Shaping a nanobody against a Comamonas helix-turn-helix protein

The surface covered by this nanobody was mostly helical, a patch of hydrophobic and aromatic side chains mixed with arginines, glutamines and a glutamate. It belonged to a helix-turn-helix protein from an unclassified Comamonas, and the sequence used may be just one domain of that protein.

The target: MQEKVAEKAAPTEKKTVGTPDRARIKRLVDAAAGKCHGGFRQLADVMEVHPQLISNWRNGLKTPSPEAQADLAQIAGQNALVAGLMAMIEKTDGNRKKRLQSAYRDWSAKAAANLEKMTSV

The starting nanobody: QVQLVESGGGSVQAGGSLRLSCAASGQTNSAIAMGWFRQAPGKEREGVAALAPFIGVTYYADSVKGRFTVSLDNAKNTVYLQMNSLKPEDTALYYCAASDEFSIILTDPKSYNYWGQGTQVTVSA

Predicted structure:
């Protein structure tokens, strides 16, 4: 059991209502479903998963993989690559987490400059 | 719905210190990132310091590294910006911002969907 900083993250703990992880995932699923005319049913069809899995994600009974979070973000009209990287960072630990945190920080600092350079045509 | 209220701005001489506070209220447990931006006259709003606690990342602009510290008090839902060794070029209107988006570029104001009204920091030579 470790610590904790501003709140946690060990291999184990599932939090109850109010945990940032659960609230974020529920909002992500709801945002993706909101882009589907048929709501959660159409979202499940689009993602090729059983509707019960969507419900389990919303209720915190299961956590979507980083790939599924990226897919949900794309459906919600947000950046799948950034969302996927943030989900991977959240899930990893140790030196891998530190390297991915550094990559995200460095990329964020340079994003506008790189985009401007790429669009100078 | 997140509301942000800044405090702690003011005037100081170069070399002085100030501590800005940003109290968040409402549905604060959905906030993914929080940070400080500033805008000097005639310039665009720029990121100063930000954090994304759920991934353990803190960002500082190069111009403030080593002088400014951003921190979060989860119990009070308050983010702080401790500003030491202030310089005249730090003079600006400082804004607190928060995001509940699922993909966030910490340095990009467009990633933040909740903003305070700003607090003025003036550093005289």
């Amino acid at each position: 059991m470790q610590e904790k900083v501003a709140e946690k993250a060990a291999p184990t703990e599932k939090k109850t209502v109010g945990t940032p992880d659960r609230a974020r995932i529920k909002r992500l699923v709801d945002a993706a479903a909101g882009k589907c005319h048929g709501g959660f049913r159409q979202l499940a069809d689009v993602m090729e998963v059983h509707p019960q899995l969507i419900s389990n994600w919303r209720n915190g009974l299961k956590t979507p993989s980083p790939e599924a979070q990226a897919d949900l973000a794309q459906i919600a009209g947000q950046n799948a690559l950034v969302a996927g990287l943030m989900a991977m960072i959240e899930k990893t630990d140790g030196n891998r987490k530190k390297r991915l945190q550094s990559a995200y920080r460095d990329w964020s600092a340079k994003a506008a400059a790189n985009l401007e350079k790429m669009t100078s045509v | 719905q997140v509301q942000l209220v800044e405090s702690g701005g003011g005037s100081v001489q170069a070399g002085g210190s100030l501590r800005l506070s940003c109290a968040a209220s409402g549905q604060t447990n959905s906030a993914i990132a929080m940070g400080w931006f500033r805008q000097a006259p005639g310039k665009e709003r720029e990121g100063v310091a930000a954090l994304a606690p759920f991934i353990g990342v803190t960002y500082y602009a190069d111009s403030v590294k080593g002088r400014f510290t951003v921190s979060l008090d989860n119990a009070k839902n308050t983010v702080y910006l401790q500003m030491n060794s202030l310089k005249p070029e730090d003079t600006a209107l400082y804004y607190c911002a928060a995001s509940d988006e699922f993909s966030i570029i910490l340095t990009d104001p467009k990633s933040y969907n909740y903003w305070g009204q700003g607090t003025q920091v003036t550093v005289s030579a």

Every structure and outcome here was predicted by a model, and none was checked by experiment. Residues are numbered sequentially along each chain, not by an antibody scheme. Each mutant was built from the best design so far, the incumbent, and replacements always refer to the binder.

The first mutant was I32→E/I105→P. In CDR1, I32 lay against the target's R24, and in CDR3, I105 rested on its W107 and S108. Swapped into the starting design, the pair was predicted to impair binding severely. The model could not place the binder with confidence, so the contacts offered no explanation, though a new charge and a backbone-constraining proline were both plausible culprits.

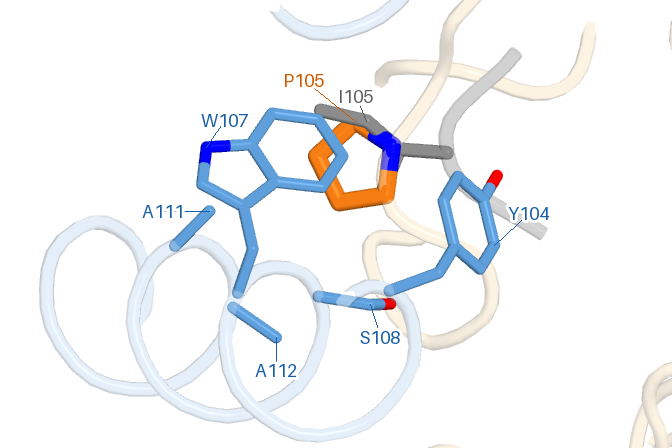
I105→P near target Y104, W107, S108, A111 and A112, with the old side chain in gray, the new one in orange and the target's residues in blue. Throughout, dashed lines are the polar contacts of just the one model drawn; the description keeps to bonds found in a majority of the models.

Next came P53→A/I104→G/D108→G. Only I104 had steady contacts, touching the target's M86 and hydrogen bonding through its backbone to the target's Y104. With these in place, the binder was predicted to outperform the incumbent, and all three were carried forward. The pose shifted, G104 kept the backbone bond, and the binder's F102 gained one to target N79. Removing a side chain may have let CDR3 settle differently, although the credit could not be divided.

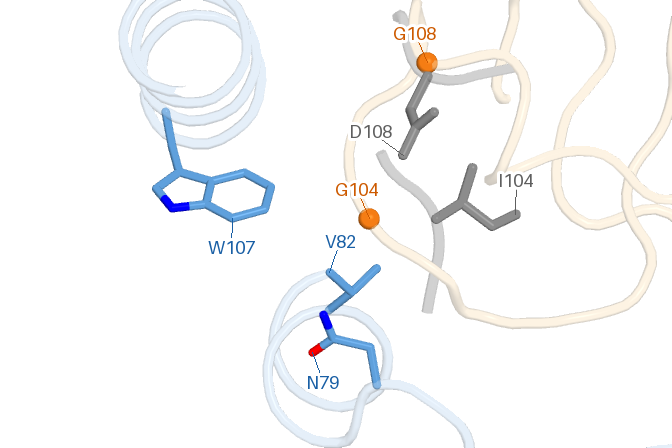
I104→G and D108→G near target N79, V82 and W107, with the old binder laid onto the new pose.

In F54→H/T58→W/G104→M, the CDR2 phenylalanine had packed against the target's R24, M86 and E90, while T58 and G104 made backbone bonds to its R105 and Y104. The predicted effect on binding was a reduction. Histidine lost E90, tryptophan kept the R105 bond, and methionine reached W107 but gave up the bond to Y104. The added packing apparently did not repay those losses.

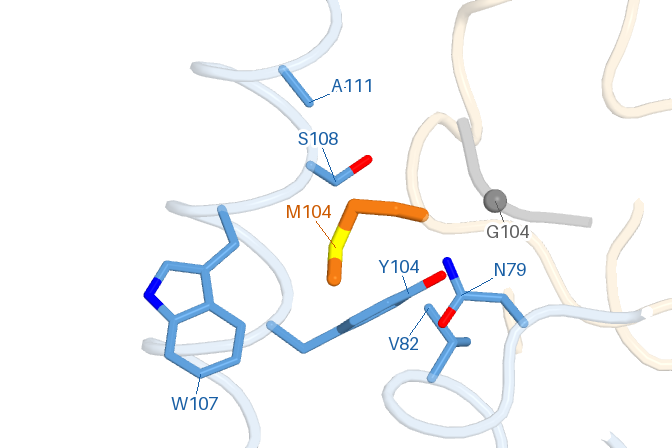
G104→M among target N79, V82, Y104, W107, S108 and A111.

G56→L/F102→V changed a glycine whose backbone bonded to target Q101 and a ring that lay among target L28, Q78, V82, A83 and M86. The modelled change badly impaired binding. Leucine preserved the Q101 bond, but valine no longer reached L28, Q78 or M86, suggesting that this largely hydrophobic hollow needed a bigger side chain.

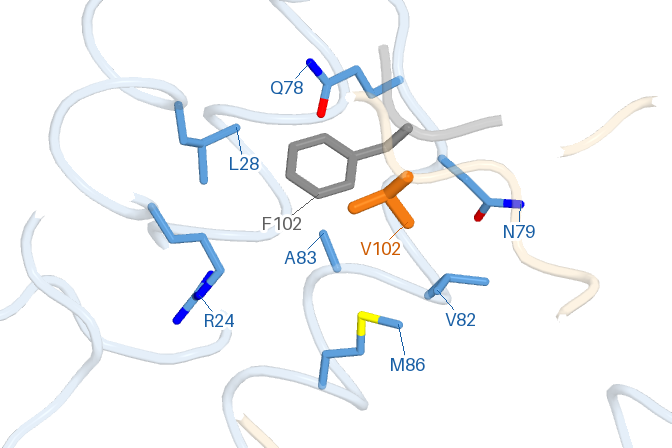
F102→V with target R24, L28, Q78, N79, V82, A83 and M86.

D100→Y/I105→T replaced an aspartate salt-bridged to the target's R27 and an isoleucine that now sat on its A111 and A112. This mutant outperformed the incumbent in the prediction and took its place. Tyrosine packed against R27 and made a backbone bond to it, while threonine touched W107, S108 and A111. In the shifted pose, the binder's T107 also bonded to the backbone of S108. Together these gains presumably outweighed the lost salt bridge.

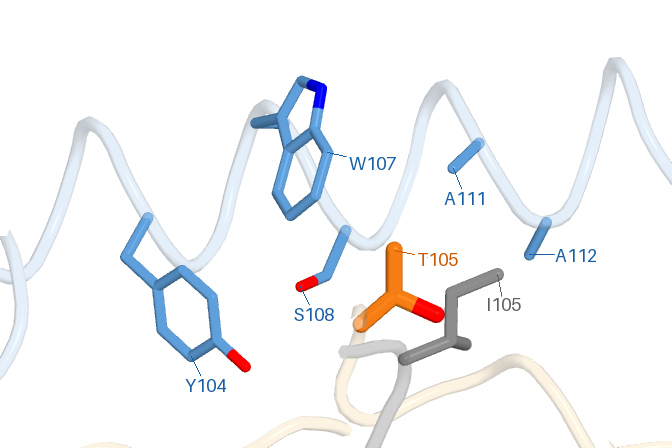
I105→T beside target Y104, W107, S108, A111 and A112.

Then came S30→G/I55→V. The serine contacted the target's D21, A23, R24 and R27, and the isoleucine covered its M86, I89, E90 and Y104. The computed effect was an improvement, and both replacements stayed. Glycine retained only a backbone bond to R27. Valine let go of Y104, which the binder's A52 picked up, and the binder's S103 gained a backbone bond to N79. Smaller side chains may have allowed a snugger fit.

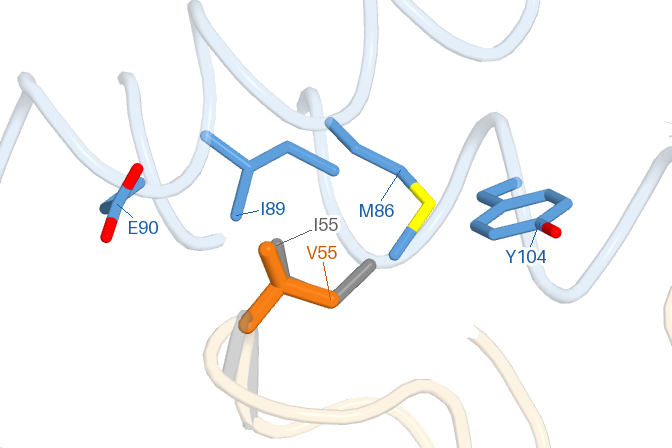
I55→V against target M86, I89, E90 and Y104.

I32→W/T107→L altered an isoleucine touching target R24 and M86, and a threonine that bonded to the backbone of target S108 while packing on S108 and A112. The pair was predicted to weaken binding sharply. The pose moved, tryptophan kept only M86, and leucine made no lasting contact. Leucine has no hydroxyl to offer a backbone, though the bulky tryptophan may also have hurt.

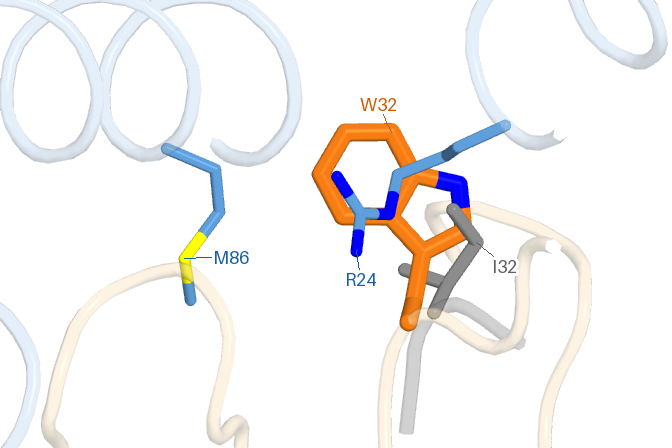
I32→W next to target R24 and M86.

Y59→D/T107→K put charges in place of that same threonine and of a CDR2 tyrosine resting on target A109. In the model, this binder fell far below the incumbent. No reliable pose emerged, so it was only a guess that charges suited these alanine-lined spots poorly.

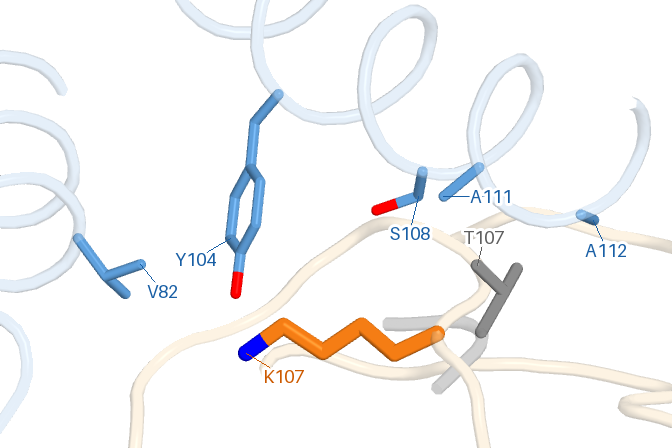
T107→K near target V82, Y104, S108, A111 and A112, with the mutant laid onto the earlier design's pose.

Y59→K/T107→I revisited those two residues and their contacts with target A109, S108 and A112. The predicted effect was a large reduction. Lysine merely grazed R105 and A109, and isoleucine only brushed A112. Isoleucine branches as threonine does, which hinted that branching alone could not hold this position.

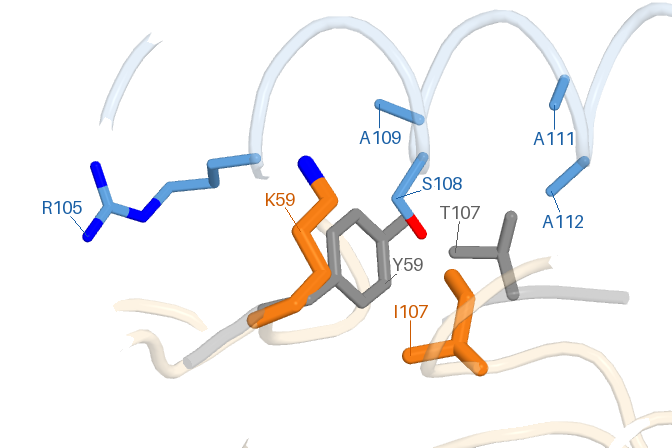
T107→I and Y59→K along target R105, S108, A109, A111 and A112.

In G56→N/G104→N/L106→G, G56 had only light contact with target Q101 and R105, G104 bonded to target Y104, and L106 packed on that tyrosine and made a backbone bond to S108. Swapped in, the trio greatly impaired predicted binding. N56 added little, N104 bonded to N79 instead of Y104, and G106 scarcely met the target. CDR3 seemed to have lost its grip on the helix bearing Y104.

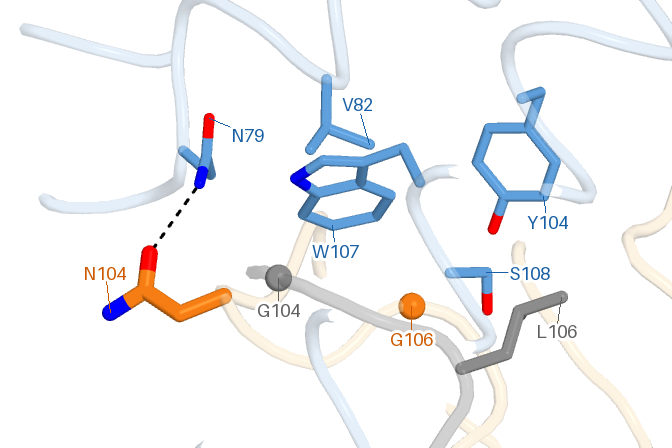
G104→N and L106→G with target N79, V82, Y104, W107 and S108.

V55→S/T107→V exchanged the valine on target M86, I89 and E90 for a polar residue, and the threonine bonded to target S108 for a nonpolar one. The mutant was expected to underperform the incumbent by a wide margin. Serine kept I89 and a backbone bond to Q101 but lost M86 and E90, while V107 touched only A112. Valine nearly matches threonine in shape, pointing to the missing hydroxyl, though the thinner packing at 55 could have mattered as much.

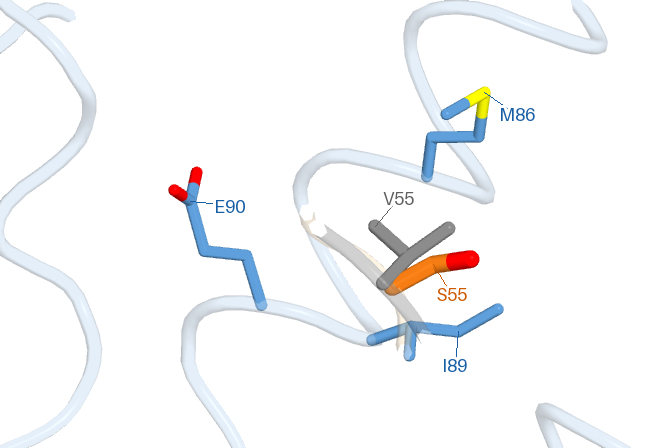
V55→S facing target M86, I89 and E90.

T58→I/Y100→I/G104→Y involved the backbone bonds to target R105 and Y104 and the packing against R27. The computed effect was a steep drop in binding. Both isoleucines kept their predecessors' contacts, but the binder's new tyrosine only skimmed N79, V82, W107 and L115, and the bond to the target's Y104 vanished. The ring probably displaced the loop.

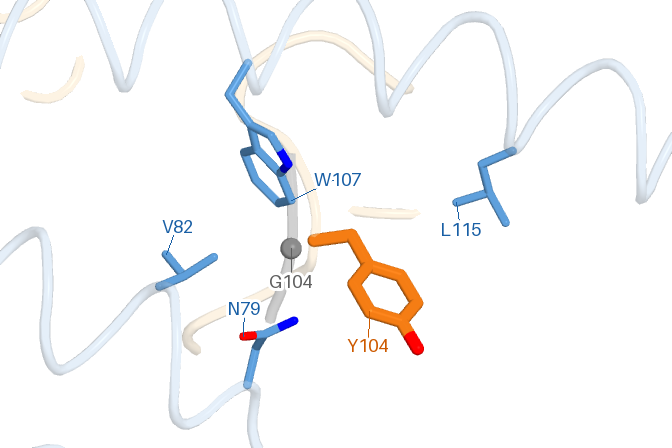
G104→Y among target N79, V82, W107 and L115.

E101→I/G104→S changed a glutamate lying against target Q78 and, again, the glycine bonded to target Y104. These replacements impaired modelled binding. Isoleucine still touched Q78, whereas serine bonded to N79 instead of Y104, and the binder's S103 and T105 lost N79 and W107 respectively. Even a small side chain at 104 appeared to unsettle its neighbours.

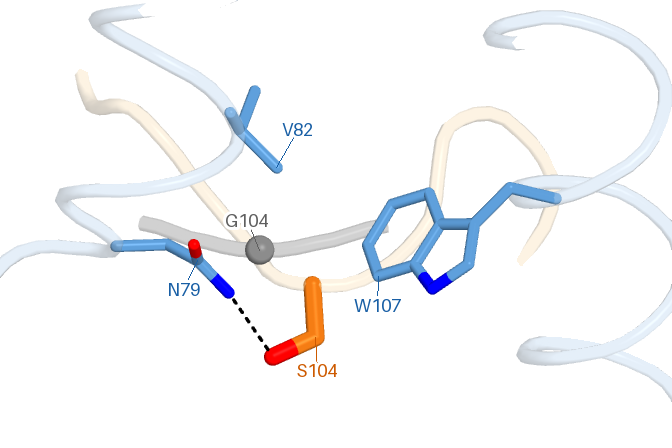
G104→S near target N79, V82 and W107.

In N29→I/F54→L, the CDR1 asparagine had a backbone bond to target R27, and the phenylalanine spanned target R24, M86 and E90. The resulting binder was predicted to trail the incumbent badly. Isoleucine traded the bond for packing on A23, and leucine reached only R24. Hydrophobicity without the ring's breadth was perhaps not enough at 54.

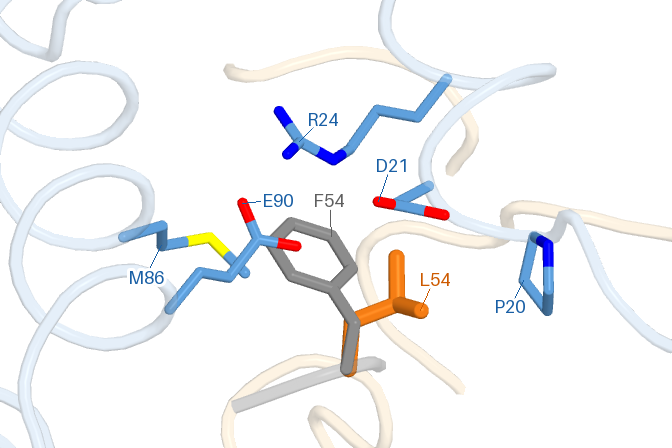
F54→L with target P20, D21, R24, M86 and E90.

A31→D/F54→N/V55→P changed an alanine with no steady contact and the two CDR2 residues covering target R24, M86, I89 and E90. The predicted effect was a large loss of binding. Without a trustworthy pose, the contacts could not say why, although stripping that hydrophobic cover was a likely contributor.

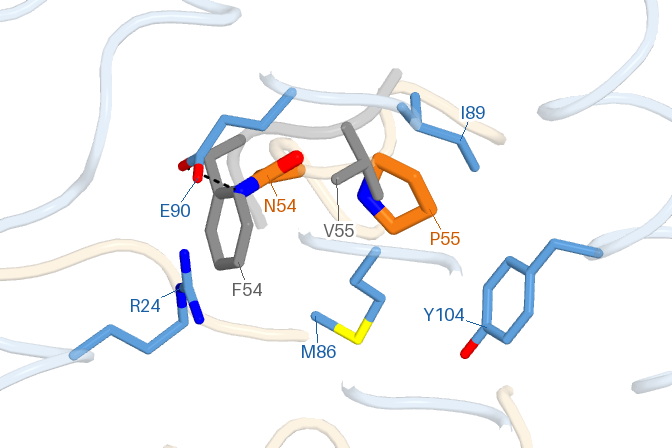
V55→P and F54→N beside target R24, M86, I89, E90 and Y104.

V57→Q/Y59→L/T105→S replaced a valine on target Q101, Y104 and R105, the tyrosine on A109, and the threonine on W107, S108 and A111. The combination severely weakened computed binding. Glutamine hydrogen bonded to R105 and S108 but left Q101 and Y104, leucine kept A109, and serine just brushed L115. As the pose shifted, the binder's F54 left R24 and E90. The new polar bonds seemed a poor exchange for the packing.

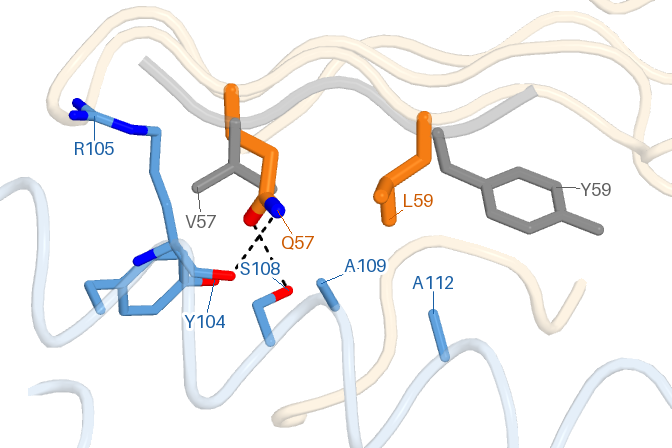
V57→Q and Y59→L along target Y104, R105, S108, A109 and A112, with the old binder laid onto the new pose.

F54→D/G104→I altered the ring over target R24, M86 and E90 and returned isoleucine in place of the glycine bonded to target Y104. This binder was predicted to perform far worse than the incumbent. Aspartate formed a salt bridge with R24 but sat near the like charge of E90 and lost M86. Isoleucine touched W107 without the Y104 bond. Repulsion and a crowded loop may both have contributed.

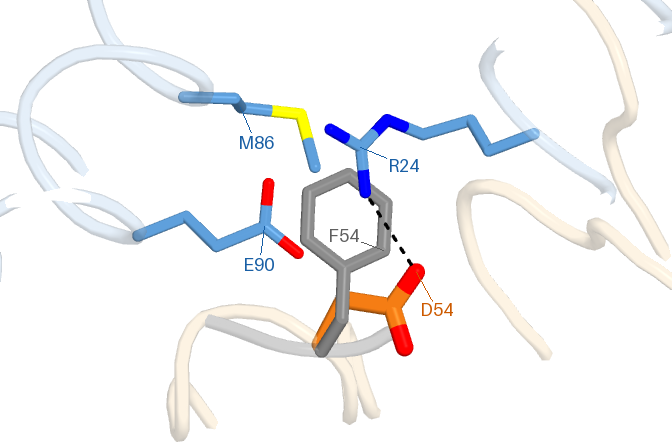
F54→D with target R24, M86 and E90.

The best design therefore carried S30→G/P53→A/I55→V/D100→Y/I104→G/I105→T/D108→G. It had a confidently modelled interface and was predicted to bind far better than the starting nanobody.

Its sequence: QVQLVESGGGSVQAGGSLRLSCAASGQTNGAIAMGWFRQAPGKEREGVAALAAFVGVTYYADSVKGRFTVSLDNAKNTVYLQMNSLKPEDTALYYCAASYEFSGTLTGPKSYNYWGQGTQVTVSA

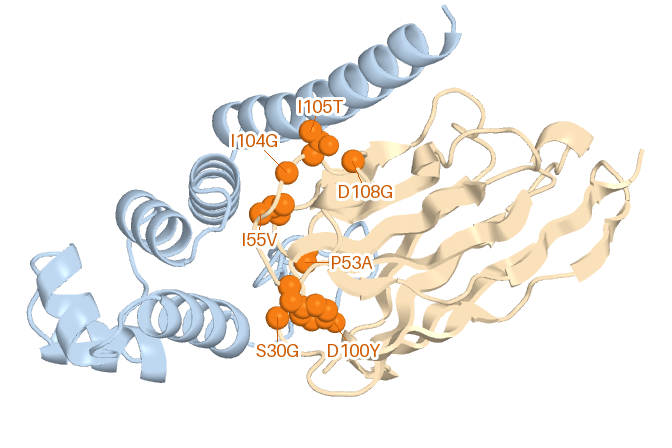
The whole final complex, with the target in pale blue, the binder in pale orange and the side chains that differ from the start as orange spheres.

Since replacements always came in groups, the lessons for single positions remained inferences. The predictions favored hydrophobic cover around the target's M86, supplied by the binder's I32, phenylalanines at 54 and 102, and valine at 55. They favored V57 and L106 against the target's Y104, and Y100 against its R27, where a salt bridge was dispensable. In CDR3 they favored glycine at 104, whose backbone bonded to the target's Y104, threonine at 105 against W107, and threonine at 107, with a hydroxyl for the backbone of S108.

What the predictions argued against was adding a side chain back at 104, giving up the hydroxyl at 107, shrinking either phenylalanine, or placing a negative charge beside the target's E90. In the model, this surface wanted close packing and well-placed backbone hydrogen bonds more than extra bulk or charge.